Mutating a nanobody against a Lactobacillus gallinarum phage portal protein

The target, a phage portal protein from Lactobacillus gallinarum: MAEDISAFLKKNVEDVIKVKEVNIKRFNKPFKIKSLTEDEVTNLRKIATVKTVNRRTGQTTTSTDDDRFSSLIVAKSVVYPDLDNAELQTDYGTPGDPEKLLGKMLRPGEYNKLAEAVMEASDLGESTDDLVEKTKN

The starting nanobody (VHH): QVQLVESGGGLVQPGGSLRLSCVDSRSESGILISNWYRQAPGKERELVAALRLAFLRTYADSVKGRFTISRDNAKNTVYLQMRDLKPEDTAVYYCNLKIFGGGRHEPWGQGTQVTVSS

The two are predicted to dock like this:
């Protein structure tokens, strides 16, 4: 019996992109974040991955800078304000650097609030179900 | 081949300290979540500490202020620094890692026993 592929066509499934507002009290407008696709996360991992060549042996190693990867995930998810806006970047002294811009705009607790929302929107975070299951015991 | 190895447990007196280690032999990059769980005899496994992204730390209320989760990317190792240990911290401790949206049911390792008694 042939499987019904129509269930997986884009027109028959909910949009993979979710948009969510995040209120941070110091700002008079909410931030807006979007979910990331697996493809986007894979690309950010590549950007954060560094090749190192041992000049003595010629051996190559690769590693992901997890701090950079984390900041790339948060910055890529922000759709409002536009972190590529030149006036905004200049105001915070971070031309061409949306990751650094975001870090300069936000207090640590505010940044964490935004990052938590980003993880939830993309299903990348710790599941609430895991915490509920623990407490129900 | 994912293989997580927990170590650093042992017998310690109340008020003592231990540092647990979790090594991922696969050298996998892009870890999004690192967790420490524990399971005492007759109890269910509970989340003790979580590190999400490189910086979001969450702790069970029973260990806040006493336990610290951290990660050394160069060694591909996750740590649980435990201070001011109490008899109720006695349990087998397990680590768990998640990559991208996958791995929410990663295989459990053998764990490392922590016993706190005078």
């Amino acid at each position: 019996m042939a499987e019904d592929i129509s269930a997986f066509l884009k027109k028959n499934v909910e949009d993979v992109i979710k948009v969510k507002e995040v209120n941070i009290k110091r700002f008079n407008k909410p931030f807006k974040i979007k979910s990331l696709t697996e493809d986007e996360v894979t690309n950010l991992r590549k950007i954060a991955t560094v090749k190192t060549v041992n000049r003595r042996t010629g051996q190559t190693t690769t590693s992901t800078d997890d701090d950079r990867f984390s900041s790339l995930i948060v910055a890529k998810s922000v759709v409002y304000p536009d972190l590529d806006n030149a006036e905004l970047q200049t105001d915070y002294g971070t031309p061409g650097d949306p990751e650094k811009l975001l870090g300069k705009m936000l207090r640590p607790g505010e940044y964490n609030k935004l990052a938590e929302a980003v993880m939830e929107a993309s299903d990348l975070g710790e599941s609430t179900d895991d915490l509920v299951e623990k407490t129900k015991n | 081949q994912v293989q997580l190895v927990e170590s650093g447990g042992g017998l310690v007196q109340p008020g003592g300290s231990l540092r647990l280690s979790c090594v991922d032999s696969r050298s996998e990059s892009g870890i999004l979540i690192s967790n420490w769980y524990r399971q005492a005899p007759g109890k269910e496994r509970e989340l003790v500490a979580a590190l999400r992204l490189a910086f979001l730390r969450t702790y069970a209320d029973s260990v806040k202020g006493r336990f610290t989760i951290s990660r050394d990317n160069a060694k591909n190792t996750v740590y649980l620094q435990m201070r001011d240990l109490k008899p109720e911290d006695t349990a087998v401790y397990y680590c768990n890692l998640k990559i991208f949206g996958g791995g929410r049911h990663e295989p459990w390792g053998q764990g490392t026993q922590v016993t706190v008694s005078s």

Residues are numbered sequentially along each chain, not by an antibody scheme. The site was mostly helical, with nonpolar target residues such as Phe69, Ala115, Met119 and the loop residue Leu124 lying among acidic ones, including Glu38, Asp66, Asp67 and Glu116. The nanobody's CDR2 lay against the helices carrying target Ser70 and Ala115, CDR1 reached from target Thr64 to Gly125, and CDR3 met target Glu38 and Val41. All structures and binding changes here came from computer predictions, with nothing measured in the lab. Each variant was built on the best design so far and compared with it.

1. L53F+F55L changed two CDR2 residues: Leu53, which rested against target Ser70 and Met119, and Phe55, which met target Ser70, Tyr111 and Ala115. The variant was predicted to bind far more weakly. It gave no reliable model of the complex. A ring at position 53 may have been too bulky, but this pair alone could not show which mutation was responsible.

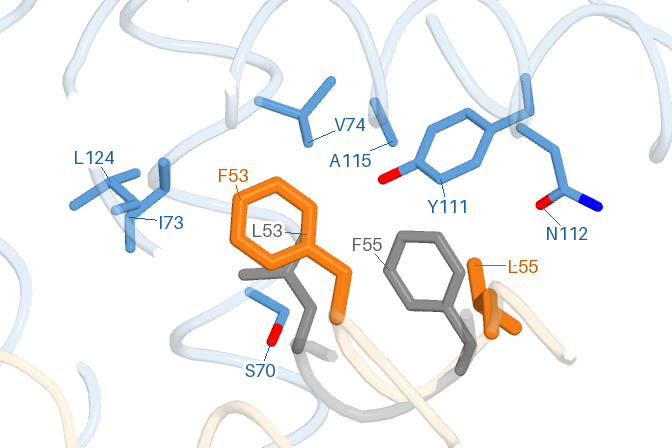
L53F+F55L, with old side chains in gray, new ones in orange and target residues, including Ser70, Ile73, Tyr111 and Ala115, in blue. These views use one predicted model apiece and draw its polar contacts as dashes; the description keeps to bonds found in a majority of the models.

2. R52N replaced the CDR2 arginine that formed a salt bridge with target Glu116. Predicted affinity was much lower, and the nanobody could not be placed with confidence. Asparagine is short and neutral, so the loss of that charge pair was the likely cause.

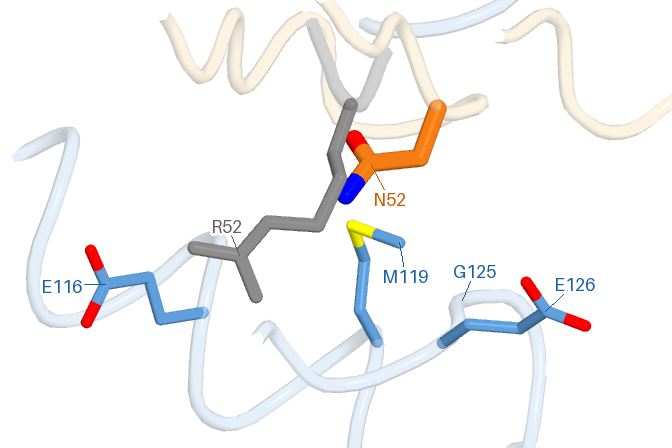
R52N beside target Glu116, Met119, Gly125 and Glu126.

3. S29Y put an aromatic ring in CDR1, where Ser29 had packed against target Thr64 and hydrogen bonded to it. Predicted binding was essentially unchanged. Tyr29 only grazed target Thr64 and Asp66, but the backbone of binder Ile31 gained a hydrogen bond to Asp66, and framework Tyr37 met target Thr135. Gains and losses may have cancelled.

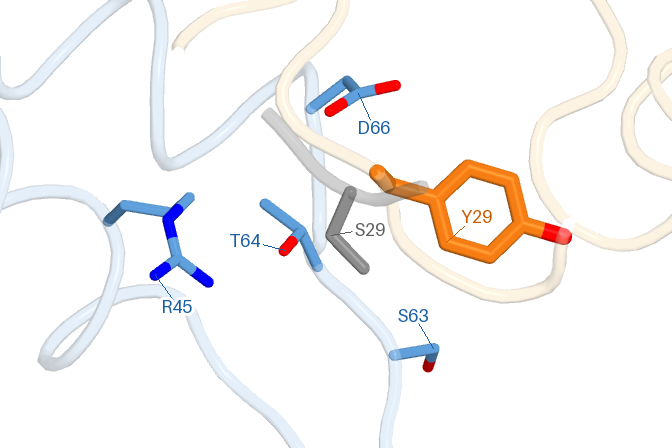
S29Y with target Arg45, Ser63, Thr64 and Asp66.

4. I31N+F100Y altered Ile31 in CDR1, which just brushed target Asp66, and Phe100 in CDR3, which leaned on target Glu38 and Val41. Predicted affinity stayed about level. Asn31 remained peripheral and Tyr100 made only faint contacts, while the nanobody shifted and its Leu53 picked up packing on target Ala115, perhaps in compensation.

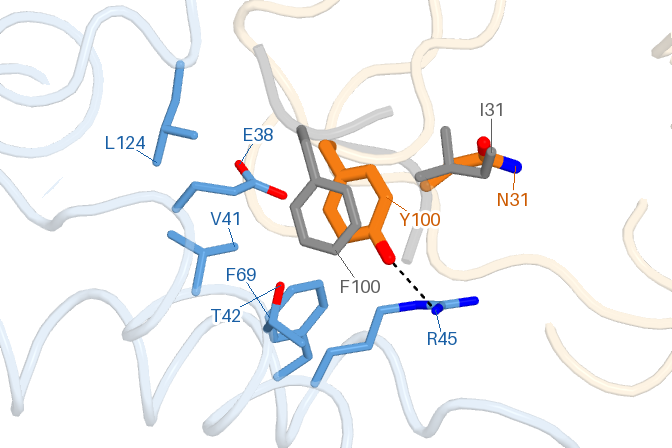
I31N+F100Y, shown with target Glu38, Val41, Phe69 and Leu124.

5. A54S+T58N changed CDR2. Ala54 had sat against target Asp66 and Asp67, its backbone hydrogen bonded to Ser70, while Thr58 had no consistent partner. The pair was predicted to strengthen binding and became the best design so far. Ser54 kept alanine's contacts and added hydrogen bonds to target Asp67 and Ser70, whereas Asn58 only skimmed target Glu116 and Leu131. A small hydroxyl finding polar partners seemed the likelier explanation, although neither mutation was tested alone.

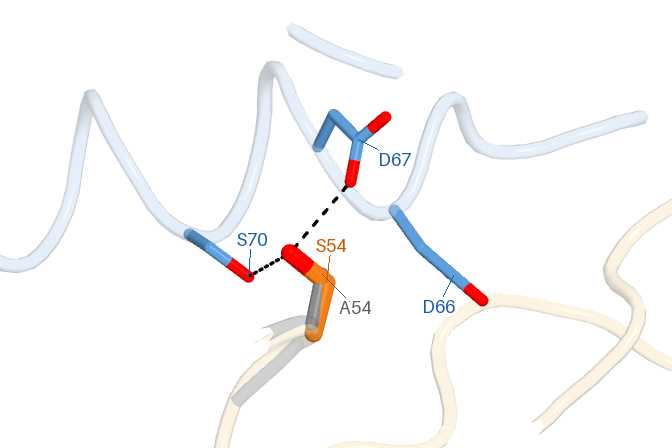
A54S next to target Asp66, Asp67 and Ser70.

6. K98Q neutralized a CDR3 lysine that formed a salt bridge with target Glu126. It made no appreciable difference to predicted binding. Gln98 had only a glancing contact with target Gly125, suggesting that this bridge to a loop was worth little. Salt bridges often barely repay the cost of taking their charges out of water.

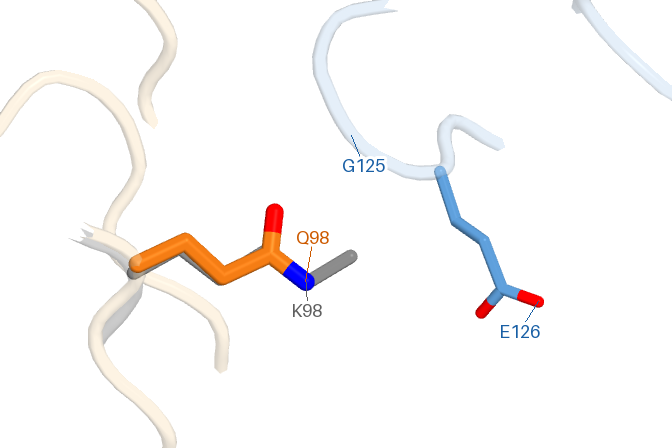
K98Q near target Gly125 and Glu126.

7. G30L added a side chain in CDR1, where glycine had lightly touched target Arg45, Thr64 and Phe69. The variant was predicted to bind about as tightly as before. Leu30 packed against Thr64 and Phe69, but the nanobody moved, and that adjustment or the loss of glycine's flexibility may have offset the extra packing.

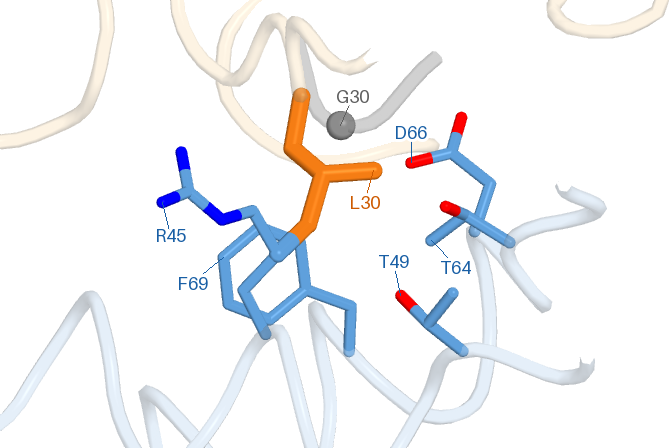
G30L among target Arg45, Thr64, Asp66 and Phe69.

8. L53M lengthened the CDR2 side chain now nestled against target Ser70, Ile73 and Met119. This was predicted to weaken binding. Met53 kept those partners and also reached target Val74, but binder Ser54 lost its backbone hydrogen bond to Ser70. The longer, more flexible chain probably fitted less well and disturbed its neighbor.

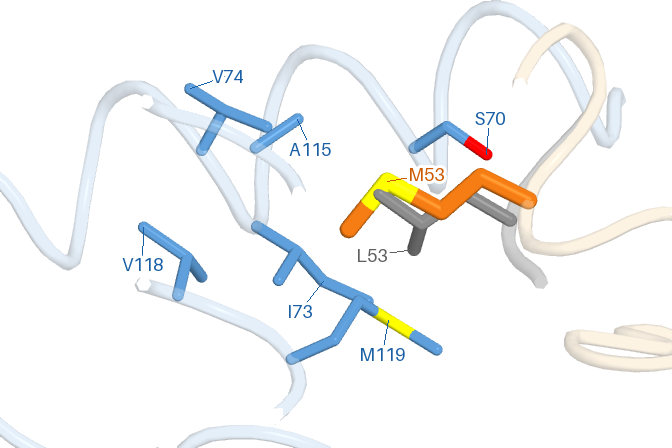
L53M with target Ser70, Ile73, Val74 and Met119.

9. I33K+N58W replaced Ile33 in CDR1, which lay on target Met119, Leu124 and Gly125, and Asn58 in CDR2, which scarcely reached target Glu116 and Leu131. Predicted affinity hardly moved. In a shifted pose, Lys33 retained packing only on Gly125 and Trp58 found no lasting contact. Both positions appeared to have some latitude, which also pointed toward Ser54 as the useful part of variant 5.

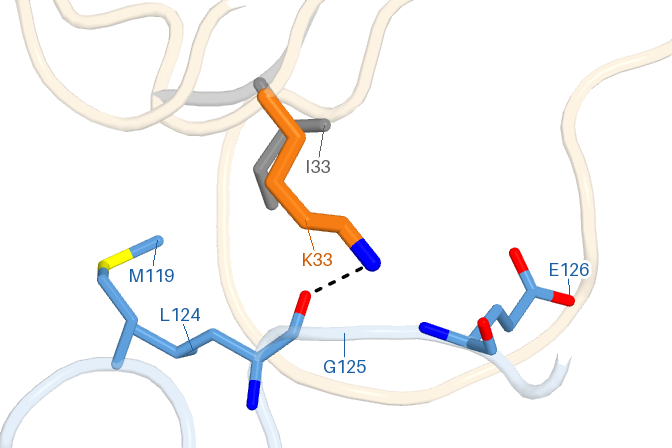
I33K beside target Met119, Leu124, Gly125 and Glu126.

10. L56Y enlarged the CDR2 leucine that packed along target Asn112, Ala115 and Glu116. It was predicted to destabilize the complex severely, and no dependable pose emerged. Leucine can sit close to a helix where alanine leaves room, and a rigid phenol ring plausibly could not.

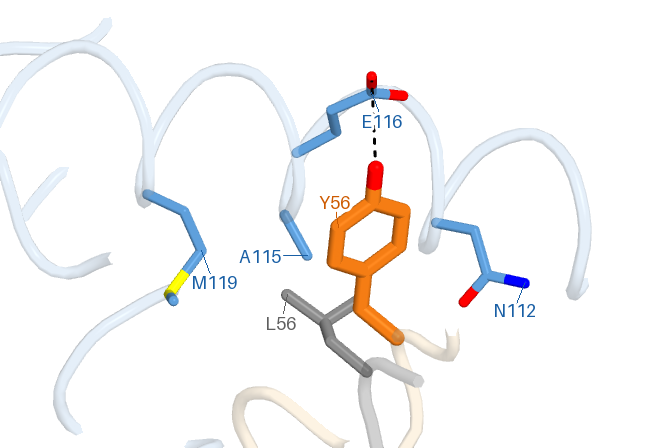
L56Y with target Asn112, Ala115, Glu116 and Met119.

11. L53I swapped the CDR2 leucine against target Ser70, Ile73 and Met119 for its isomer. Predicted affinity fell sharply. There was no trustworthy structure to inspect, but isoleucine matches leucine in size and branches closer to the backbone. Together with L53M, this suggested that the position needed leucine's shape as well as its hydrophobicity.

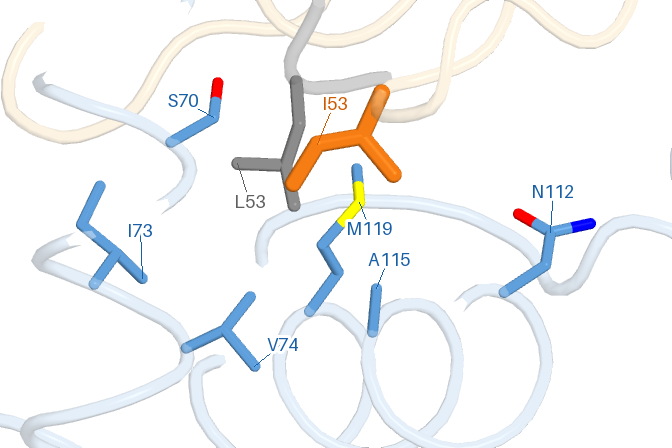
L53I among target Ser70, Ile73, Ala115 and Met119.

12. I31N, this time alone, made a polar residue of the CDR1 isoleucine at the fringe of target Asp66. The predicted effect on binding was neutral. Asn31 was just as loosely engaged, so side-chain identity seemed to matter little here. Elsewhere, packing between binder Leu47 and target Leu131, and between binder Phe100 and target Glu38, disappeared without evident cost.

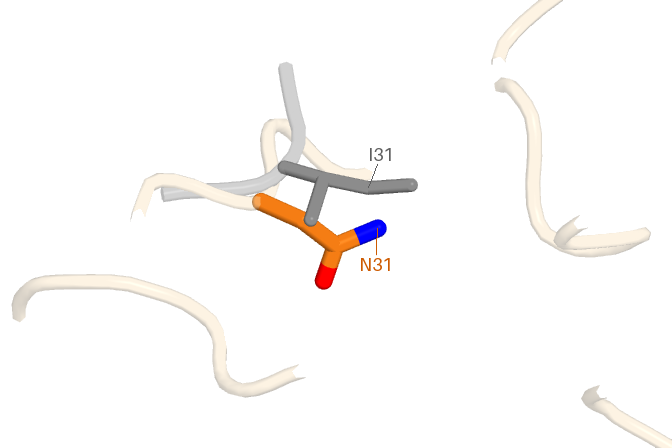
I31N, with no target residue near enough to be drawn.

13. I33Y+L56T changed CDR1 Ile33, which contacted target Met119, Leu124 and Gly125, and CDR2 Leu56, which contacted target Asn112, Ala115 and Glu116. Much weaker binding was predicted, with no well-defined complex. Threonine may have been too short and polar to cover leucine's patch, consistent with the sensitivity seen in L56Y, but Tyr33 could also have contributed.

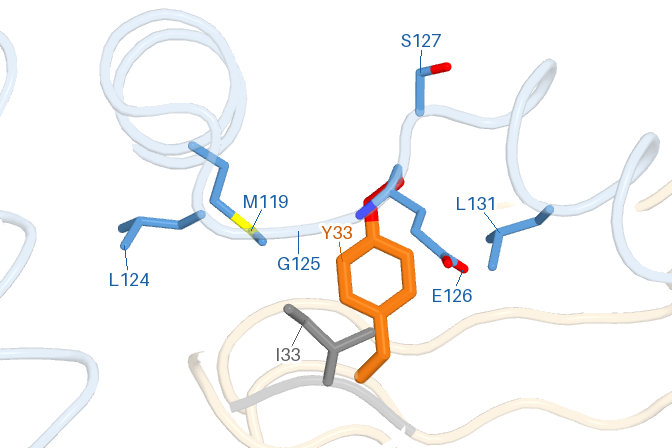
I33Y near target Met119, Leu124, Glu126 and Leu131.

14. F55Y+G101A added a hydroxyl to CDR2 Phe55, then packed against target Ser70, Tyr111, Asn112 and Ala115, and a methyl to CDR3 Gly101, which grazed target Glu38. The combination was predicted to weaken binding greatly. Tyr55 held on to only Tyr111 and Ala115, and Ala101 brushed target Glu38 and Leu124. Either a poor fit for the larger, more polar ring or a stiffer CDR3 could have been responsible.

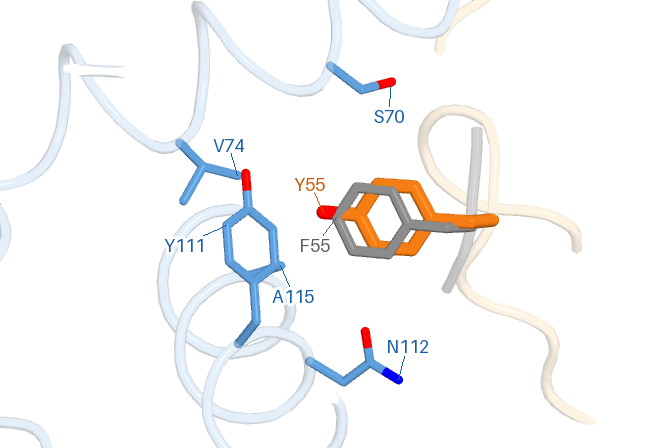
F55Y with target Ser70, Tyr111, Asn112 and Ala115.

15. L32Y+F55L replaced CDR1 Leu32, which rested on target Phe69 and Ile73, and the same Phe55 against target Ser70, Tyr111, Asn112 and Ala115. Predicted affinity was far lower, and the binding orientation was uncertain. Tyrosine may have crowded the nonpolar patch under position 32, though this variant by itself could not separate the mutations.

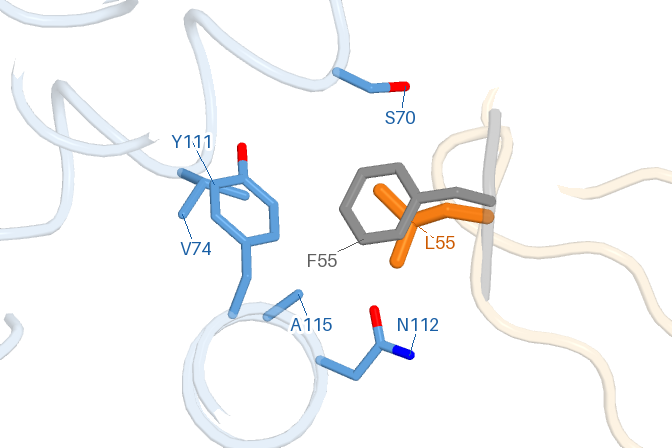
F55L from the L32Y+F55L variant, with target Ser70, Val74, Tyr111 and Ala115.

16. F55L alone removed the CDR2 ring from its contacts with target Ser70, Tyr111, Asn112 and Ala115. The variant was predicted to bind more tightly and became the best design so far. Leu55 packed only on Tyr111, but the nanobody settled differently: the backbones of its Gly30 and Ile31 hydrogen bonded to target Asp66, and its Leu53 reached Ala115. Some contacts were lost, including the backbone bond from binder Ser54 to Ser70. The smaller side chain probably allowed a better overall fit. This result implicated L32Y in variant 15 and, less directly because the background differed, L53F in variant 1.

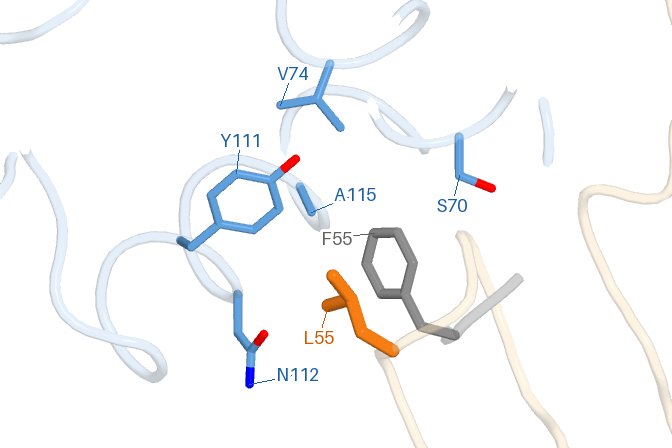
F55L alone, with target Ser70, Val74, Tyr111 and Ala115.

17. G102R introduced a long, positive side chain in CDR3, where glycine had made slight contact with target Glu38, Thr42 and Arg45. It was predicted to destabilize the complex substantially. Arg102 ended up near the like charge of Arg45, the pose moved, and the binder lost both Ser29's backbone hydrogen bond to Arg45 and Phe100's packing on target Phe69. Charge repulsion was a likely cause, despite the many acidic residues in the site.

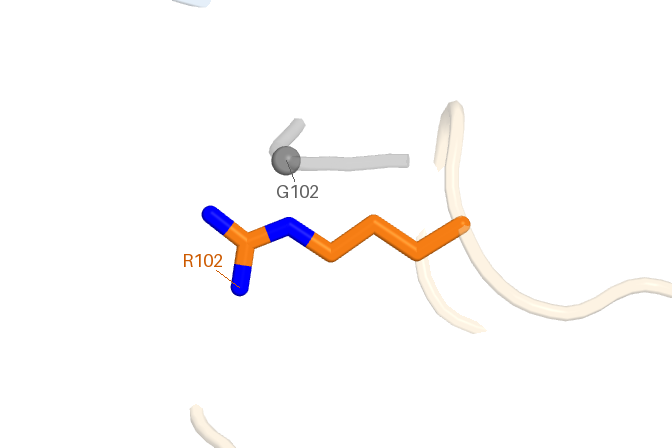
G102R, with the previous binder laid onto the new pose and no target residue near enough to be drawn.

The best design overall was variant 16, carrying A54S+F55L+T58N: QVQLVESGGGLVQPGGSLRLSCVDSRSESGILISNWYRQAPGKERELVAALRLSLLRNYADSVKGRFTISRDNAKNTVYLQMRDLKPEDTAVYYCNLKIFGGGRHEPWGQGTQVTVSS

It was predicted to bind far more tightly than the starting nanobody, although confidence in its modelled interface was only moderate.

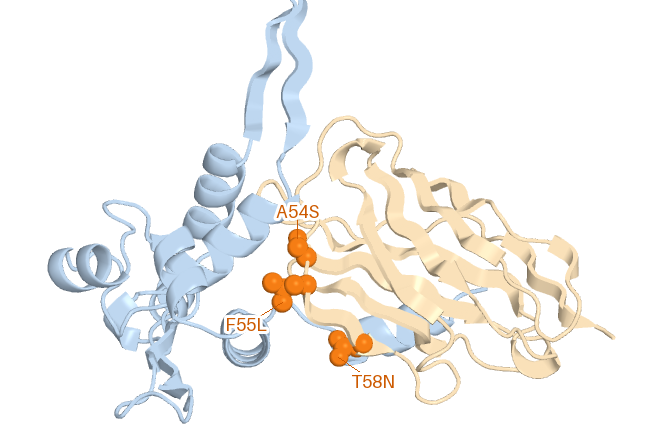
The whole final complex, with the target in pale blue, the binder in pale orange and side chains that differ from the start as orange spheres.

The predictions favored a closely fitted CDR2 at the heart of the interface. That meant arginine at binder position 52 to pair with target Glu116, leucine at 53 against target Ser70, Ala115 and Met119, and probably serine at 54 to hydrogen bond with target Asp67 and Ser70. Leucine was also preferred at 55, against target Tyr111, and at 56, along target Asn112, Ala115 and Glu116.

Around that core, the favored model had binder Leu32 on target Phe69, Ile73 and Leu124, binder Phe100 sharing that patch, and the CDR1 backbone hydrogen bonded to target Asp66. Binder Glu28 and Arg104 paired with target Arg45 and Glu38, respectively, though neither was tested. Binder positions 29, 30, 31, 33, 58, 98 and 100 each accepted a substitution, some only as part of a pair, with no predicted gain.

The predictions argued against aromatic rings at binder position 56 and probably at 32, 53 and 55, against even close relatives of leucine at 53, against losing the arginine at 52, and against arginine at 102 near target Arg45. They rewarded matching shapes and well-placed polar partners more than larger side chains or additional contacts.